Client: Which surface does the binder cover on this transcriptional regulator from Ignatzschineriaceae?

Target: MQLSKFTDLGIRVLLLLSGTTDKTLTIADVADRLSVSKNHLTKIVHFMSKQKWVSTIRGKNGGIQLANSPESYKVGYLIRVLEESLHTNHGIVNCHTPRCVLTPACRLPFLLNAAMNQFYSHLDQYSLQDILSYPIEHIIPLKIN

Starting minibinder: DELEEKLNMRLDLLEFQLDVGEITAEEAEQNFREFSRQNGVDPDEAAGTPIFKRLRALLRRFQ

Structure prediction before any mutation:
Amino acid sequence: MQLSKFTDLGIRVLLLLSGTTDKTLTIADVADRLSVSKNHLTKIVHFMSKQKWVSTIRGKNGGIQLANSPESYKVGYLIRVLEESLHTNHGIVNCHTPRCVLTPACRLPFLLNAAMNQFYSHLDQYSLQDILSYPIEHIIPLKIN
Amino acid sequence: DELEEKLNMRLDLLEFQLDVGEITAEEAEQNFREFSRQNGVDPDEAAGTPIFKRLRALLRRFQ
């Protein structure tokens, strides 16, 4: 199993912002640092702004920043919201399109949902603050001085 | 309104997934039609609305 590219990008944006909480980053800055298109980044930032995870500031001093401290963002919650943003409540398996003949007797959706609940519950023991082993400045190259 | 914003947000997310190759045009269409029904919009009755015109334009880019 693999997280969606939408979720992957969302988590990377939040991690980058968590290491730069003392200033805002522009869409262009974030896109450059993460090597992604501005169009894709704008979509994820819009989504995360609606979740109130990030704040956007207009004007030439504007940009994106975390709305709250990194410690307040539970990892399981973040991944669940991002992964479920495109689901239609069919869960991990789709038993409805096409309709599965085994559905009356099949417990597979129940078992998978129970396992996924434990997955997210376990990750909720950690926050954004817990994901990086050292300060992000040690990971992201500085511009040539 | 809130409903229109919600539907446009779903299209933005589906466009993202189409762009990165995670879903096909058929999957995106099925997803949006089901999302619309869950929000009280019949896709067949709403086919002439700007939202569904946007959906069709999006799908043509990936067919």

Consultant: It covers a hydrophobic patch formed by the target's F6, L9 and F47, bordered by K5, H40, K43, H46, K50 and the loop from S85 to N89. Binder helix 1 lies across the patch, and helix 2 meets the loop. All structures and outcomes here are computed, and none is measured.

Client: Taking that design as the parent, what does the binder mutation R10Q do?

Consultant: It is predicted to destabilize the complex. R10, on helix 1, hydrogen-bonds to the backbone of target S85. The shorter glutamine may not reach, though its placement is uncertain.

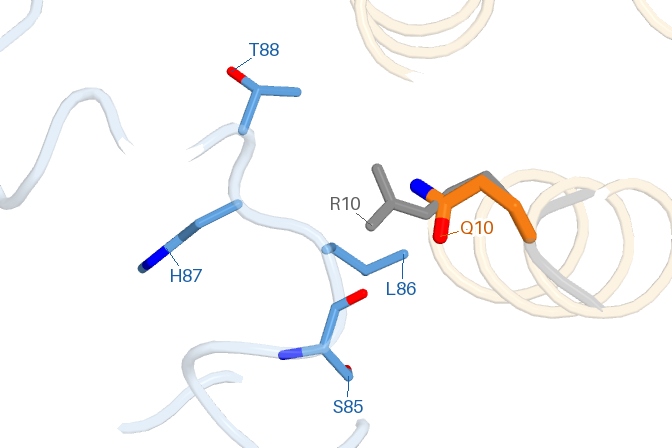
R10Q is overlaid on the parent's pose near target S85 and L86, with the old side chain gray, the new orange and target residues blue. These views use one predicted model apiece and draw its polar contacts as dashes; the discussion ignores those that don't recur across predictions.

Client: What about E15D with F16M?

Consultant: The pair underperforms in silico. On helix 1, E15 forms a salt bridge with target K43, while F16 rests against target K5, F6, L9 and H40. With no reliable pose, neither mutation can be singled out.

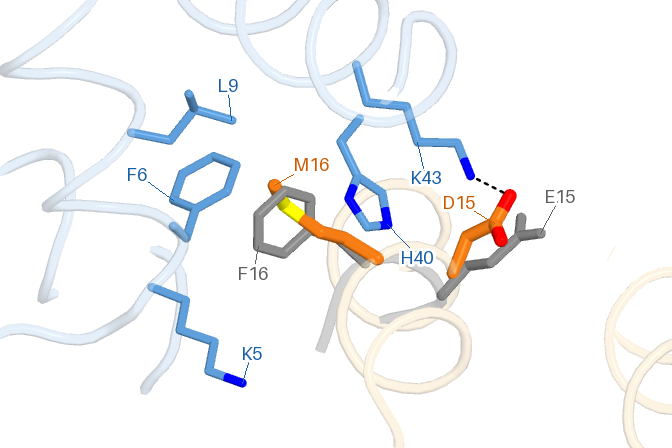
E15D and F16M are shown with target K5, F6, L9, H40 and K43.

Client: And M9L with Q17E?

Consultant: Predicted affinity is lower, and the binding geometry is unresolved. M9 fits against target H46, F47 and K50, and Q17 against target L86. Branching at 9 or a charge beside that leucine could be responsible.

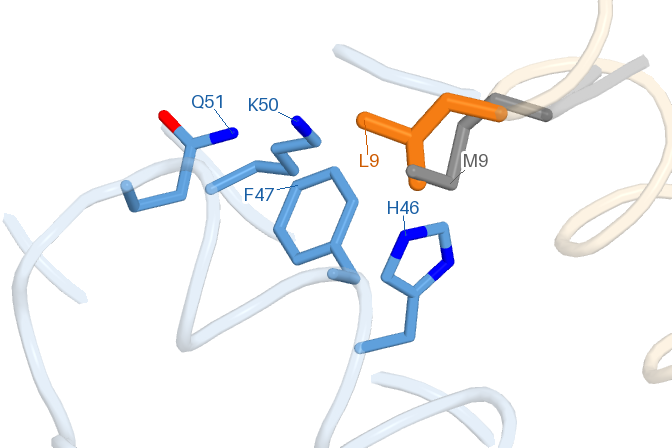
M9L is shown with target H46, F47, K50 and Q51.

Client: How does F16V fare?

Consultant: It is about level by the score, so the parent stays. Valine is hydrophobic but much smaller than the ring it replaces. Its position is uncertain, and the contacts do not explain the tolerance.

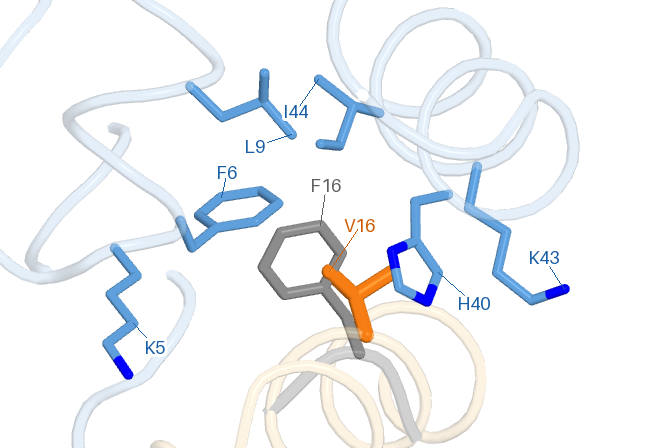
F16V is shown with target K5, F6, L9 and H40.

Client: What happens with L14E?

Consultant: This candidate is expected to be a weaker binder, with no dependable pose. L14 has no steady target contact, so no lost interaction explains it. Perhaps a charge disturbs the packing around helix 1.

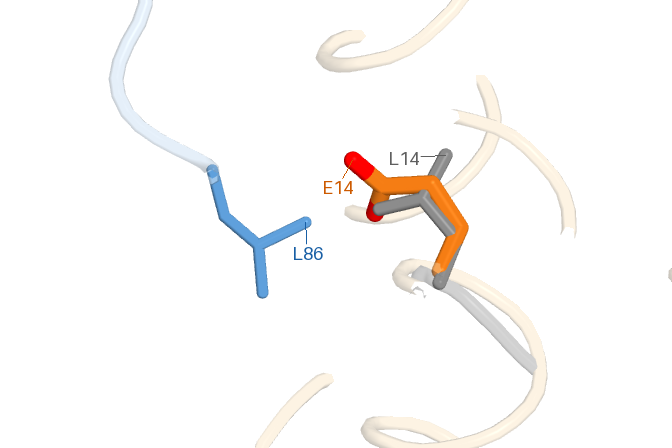
L14E is overlaid on the parent's pose near target L86.

Client: And V20M?

Consultant: It outperforms in silico and becomes the parent. Near the end of helix 1, valine touches target K5 and makes a backbone hydrogen bond to it. Methionine loses that bond but lies against both K5 and target H40, so its longer reach probably helps.

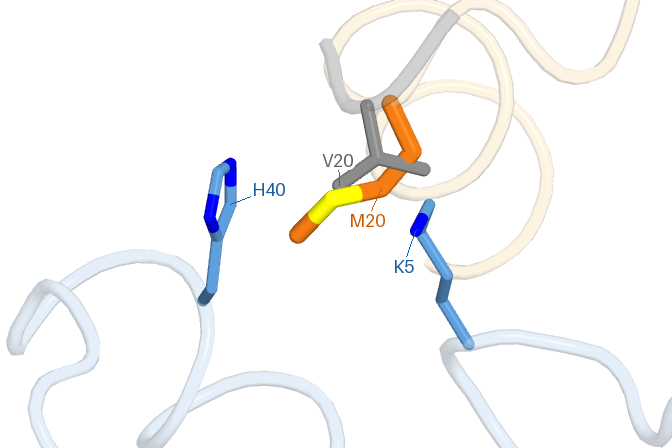
V20M is shown with target K5 and H40.

Client: What does R10H do on this parent?

Consultant: Predicted affinity is much lower. Here R10 hydrogen-bonds to the backbone of target S85 and H87. Histidine may be unable to replace those bonds in this setting, although the model cannot place it reliably.

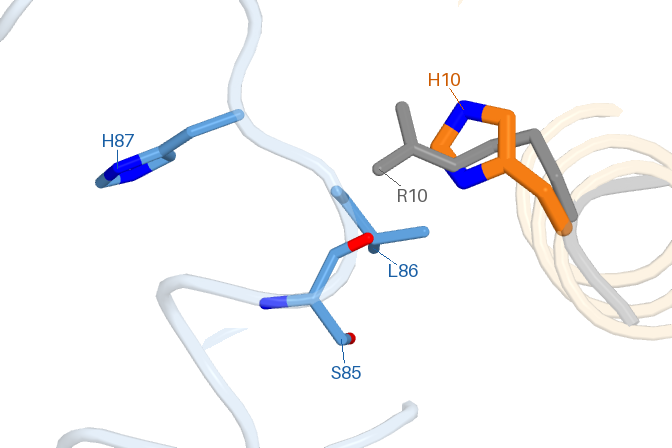
R10H is overlaid on the parent's pose near target S85, L86 and H87.

Client: What about R10I with L13I?

Consultant: Together they are inferior by the score. Isoleucine's side chain cannot make R10's hydrogen bonds, and at 13 it reshapes a residue touching target F6, F47 and S85. The pose is unclear, as is each mutation's share.

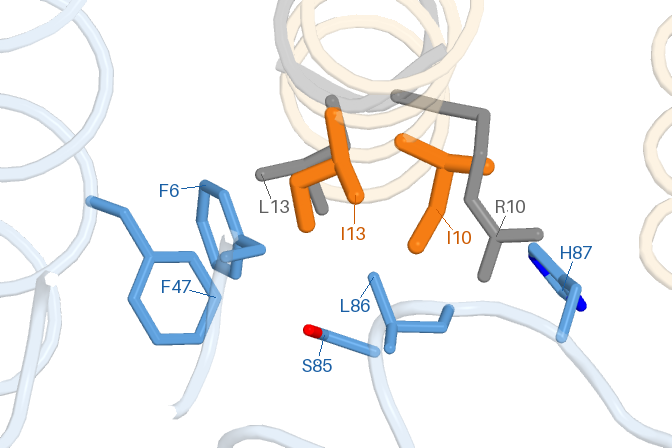
R10I and L13I are shown with target F6, F47, S85, L86 and H87.

Client: How does D19N turn out?

Consultant: It is predicted to destabilize the complex severely. D19, late in helix 1, touches and hydrogen-bonds to target H40. Asparagine is similar in size but neutral, which suggests the charge matters, though no trustworthy pose confirms it.

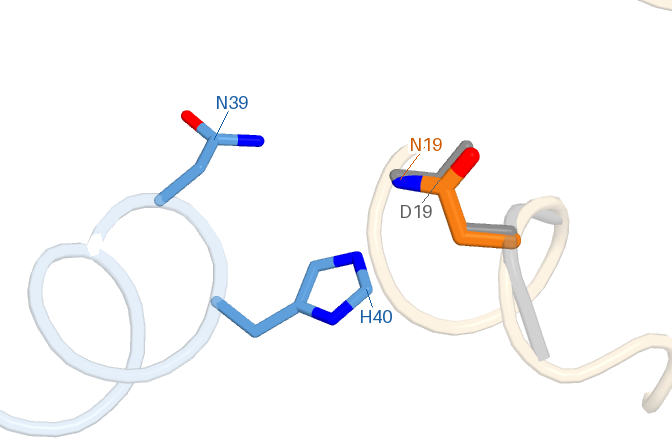
D19N is overlaid on the parent's pose near target N39 and H40.

Client: And F16Q?

Consultant: It underperforms badly in silico, with no settled pose. A polar amide replaces the ring beside target F6 and L9. Since valine is tolerated on the earlier parent, hydrophobicity may matter more than size here.

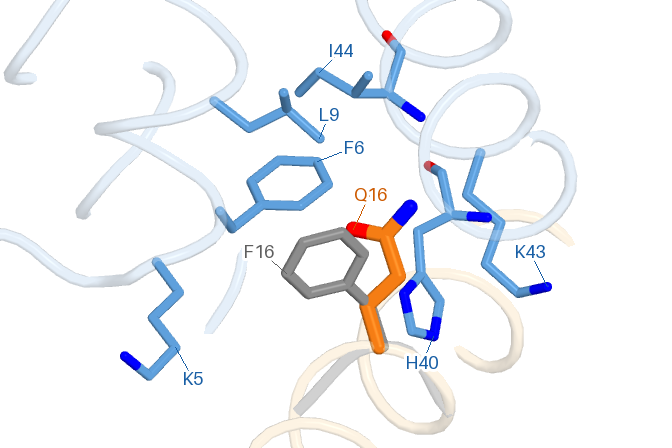
F16Q is overlaid on the parent's pose near target K5, F6, L9 and H40.

Client: What does Q38T do on helix 2?

Consultant: Predicted affinity is essentially unchanged, and the parent stays. Glutamine only grazes target T88 and N89, and threonine grazes just N89, so there seems little to lose.

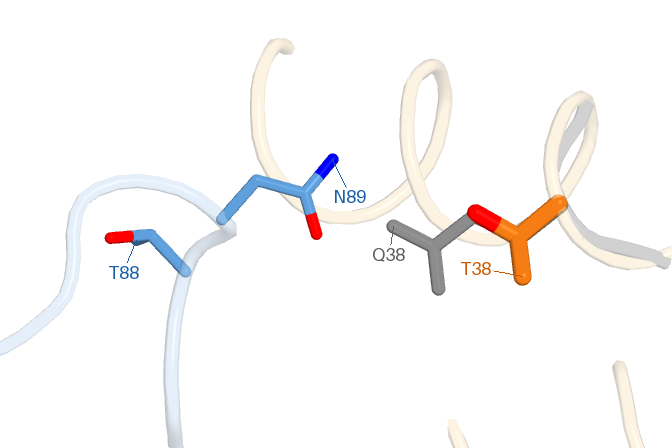
Q38T is shown with target T88 and N89.

Client: And Q30M, on the same helix?

Consultant: The candidate ties with the parent by the score and is not kept. Q30 has no lasting target contact, and methionine merely brushes target T97, probably too lightly to matter.

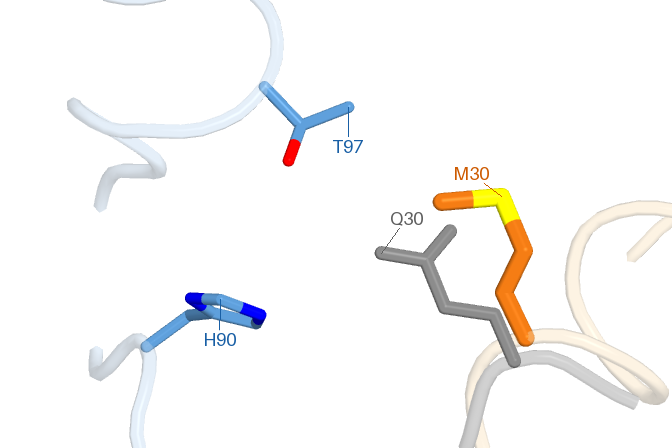
Q30M is shown with target H90 and T97.

Client: What about Q17Y?

Consultant: It is expected to be a much stronger binder and becomes the parent. Glutamine rests only on target L86. Tyrosine packs against target S4, F6 and L86 and hydrogen-bonds to S4 and S85, while binder L14 now meets L86 too. A ring with a polar tip plausibly suits this mix of hydrophobic residues and serines.

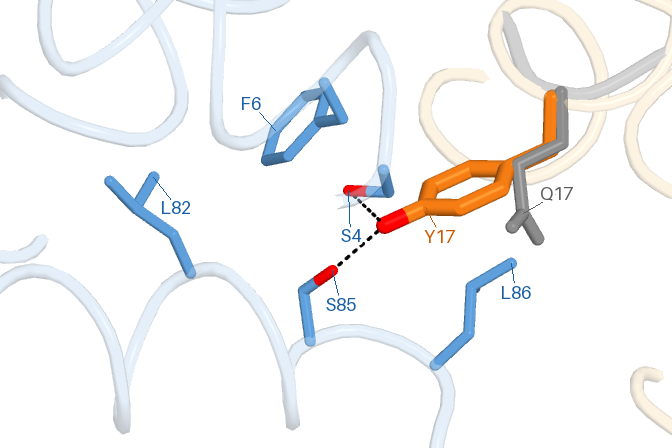
Q17Y is shown with target S4, F6, L82, S85 and L86.

Client: How does L13I fare alone?

Consultant: It makes no clear difference in silico, so the parent stays. Both isomers contact target F6, F47, S85 and L86, and the patch appears to accept either shape.

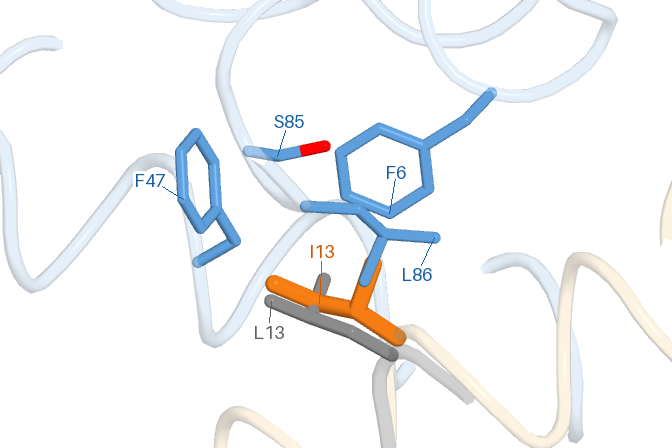
L13I is shown with target F6, F47, S85 and L86.

Client: And R10H together with L13I?

Consultant: The pair is predicted to stabilize the complex, and both mutations carry forward. H10 gives up arginine's bond to the target S85 backbone but stays against L86. I13 keeps leucine's partners, and binder F35 gains contact with target H87.

Since L13I alone is neutral, histidine seems to help in this context, despite its earlier large loss. Perhaps Y17, bonding to S85, makes arginine dispensable, but I13 may also be needed.

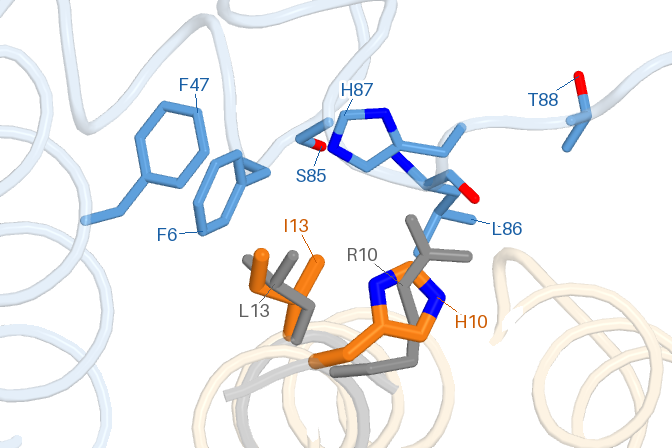
R10H and L13I are shown with target F6, F47, S85, L86 and H87.

Client: What does E22A do?

Consultant: Predicted affinity falls sharply. E22, in the loop after helix 1, lies against target S4 and K5 and hydrogen-bonds to the K5 backbone. Alanine lacks the reach and the carboxylate, so an anchor is probably lost, though the new pose is uncertain.

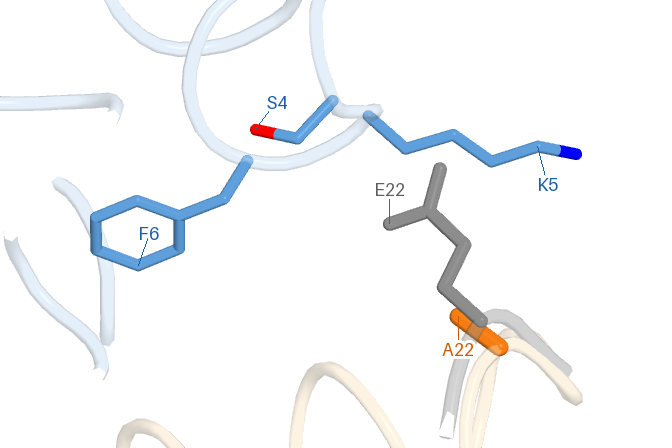
E22A is shown with target S4, K5 and F6.

Client: And I13M?

Consultant: It is inferior by the score. Methionine keeps target F6, F47 and S85 but loses L86, and binder M9 loses target F47. An unbranched chain may fill this space less well than leucine or isoleucine.

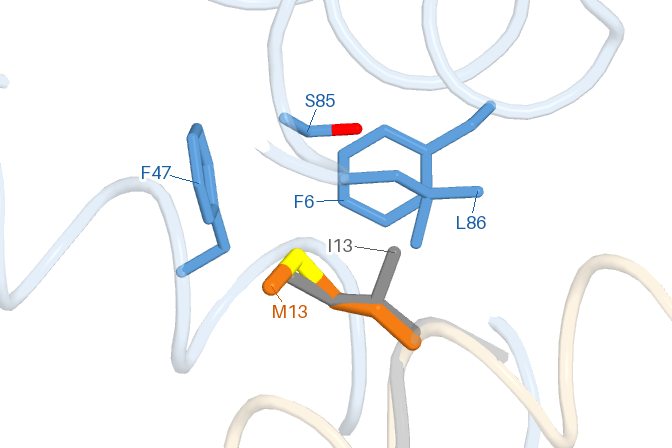
I13M is shown with target F6, F47, S85 and L86.

Client: Which design is best overall?

Consultant: The one carrying R10H, L13I, Q17Y and V20M. Its predicted affinity is far higher than the starting design's, and its interface is modelled with confidence.

Its sequence: DELEEKLNMHLDILEFYLDMGEITAEEAEQNFREFSRQNGVDPDEAAGTPIFKRLRALLRRFQ

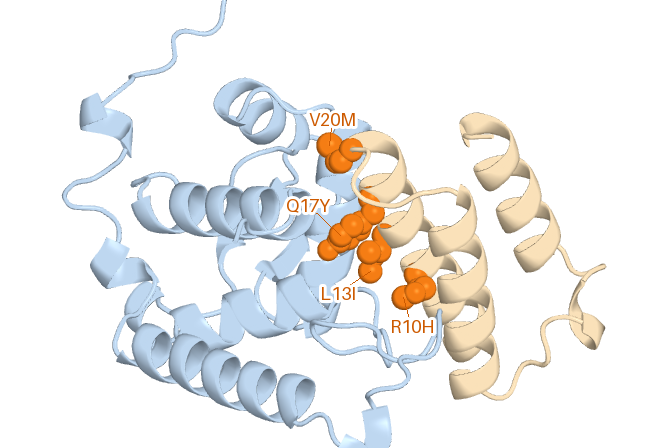
The whole complex is shown with the target pale blue, the binder pale orange and the mutated side chains as orange spheres.

Client: So what does this target want from a binder?

Consultant: The predictions favor a helix with a hydrophobic face: leucine or isoleucine at 13 over target F6 and F47, a nonpolar residue such as phenylalanine at 16, and methionine at 20 against target K5 and H40. Tyrosine at 17, linking target S4 and S85, gives the largest gain.

At the rim, they favor keeping binder D19 beside target H40 and binder E22 beside target K5. Binder M9 and the salt bridges from E5 and E15 to target K50 and K43 persist, but none is tested alone. Position 10 depends on context, with arginine preferred initially and histidine once Y17 and I13 are present.

They argue against glutamine at 10 or 16, methionine at 13, glutamate at 14, and removing the acid at 19 or 22. The mutations at 30 and 38 on helix 2 offer little.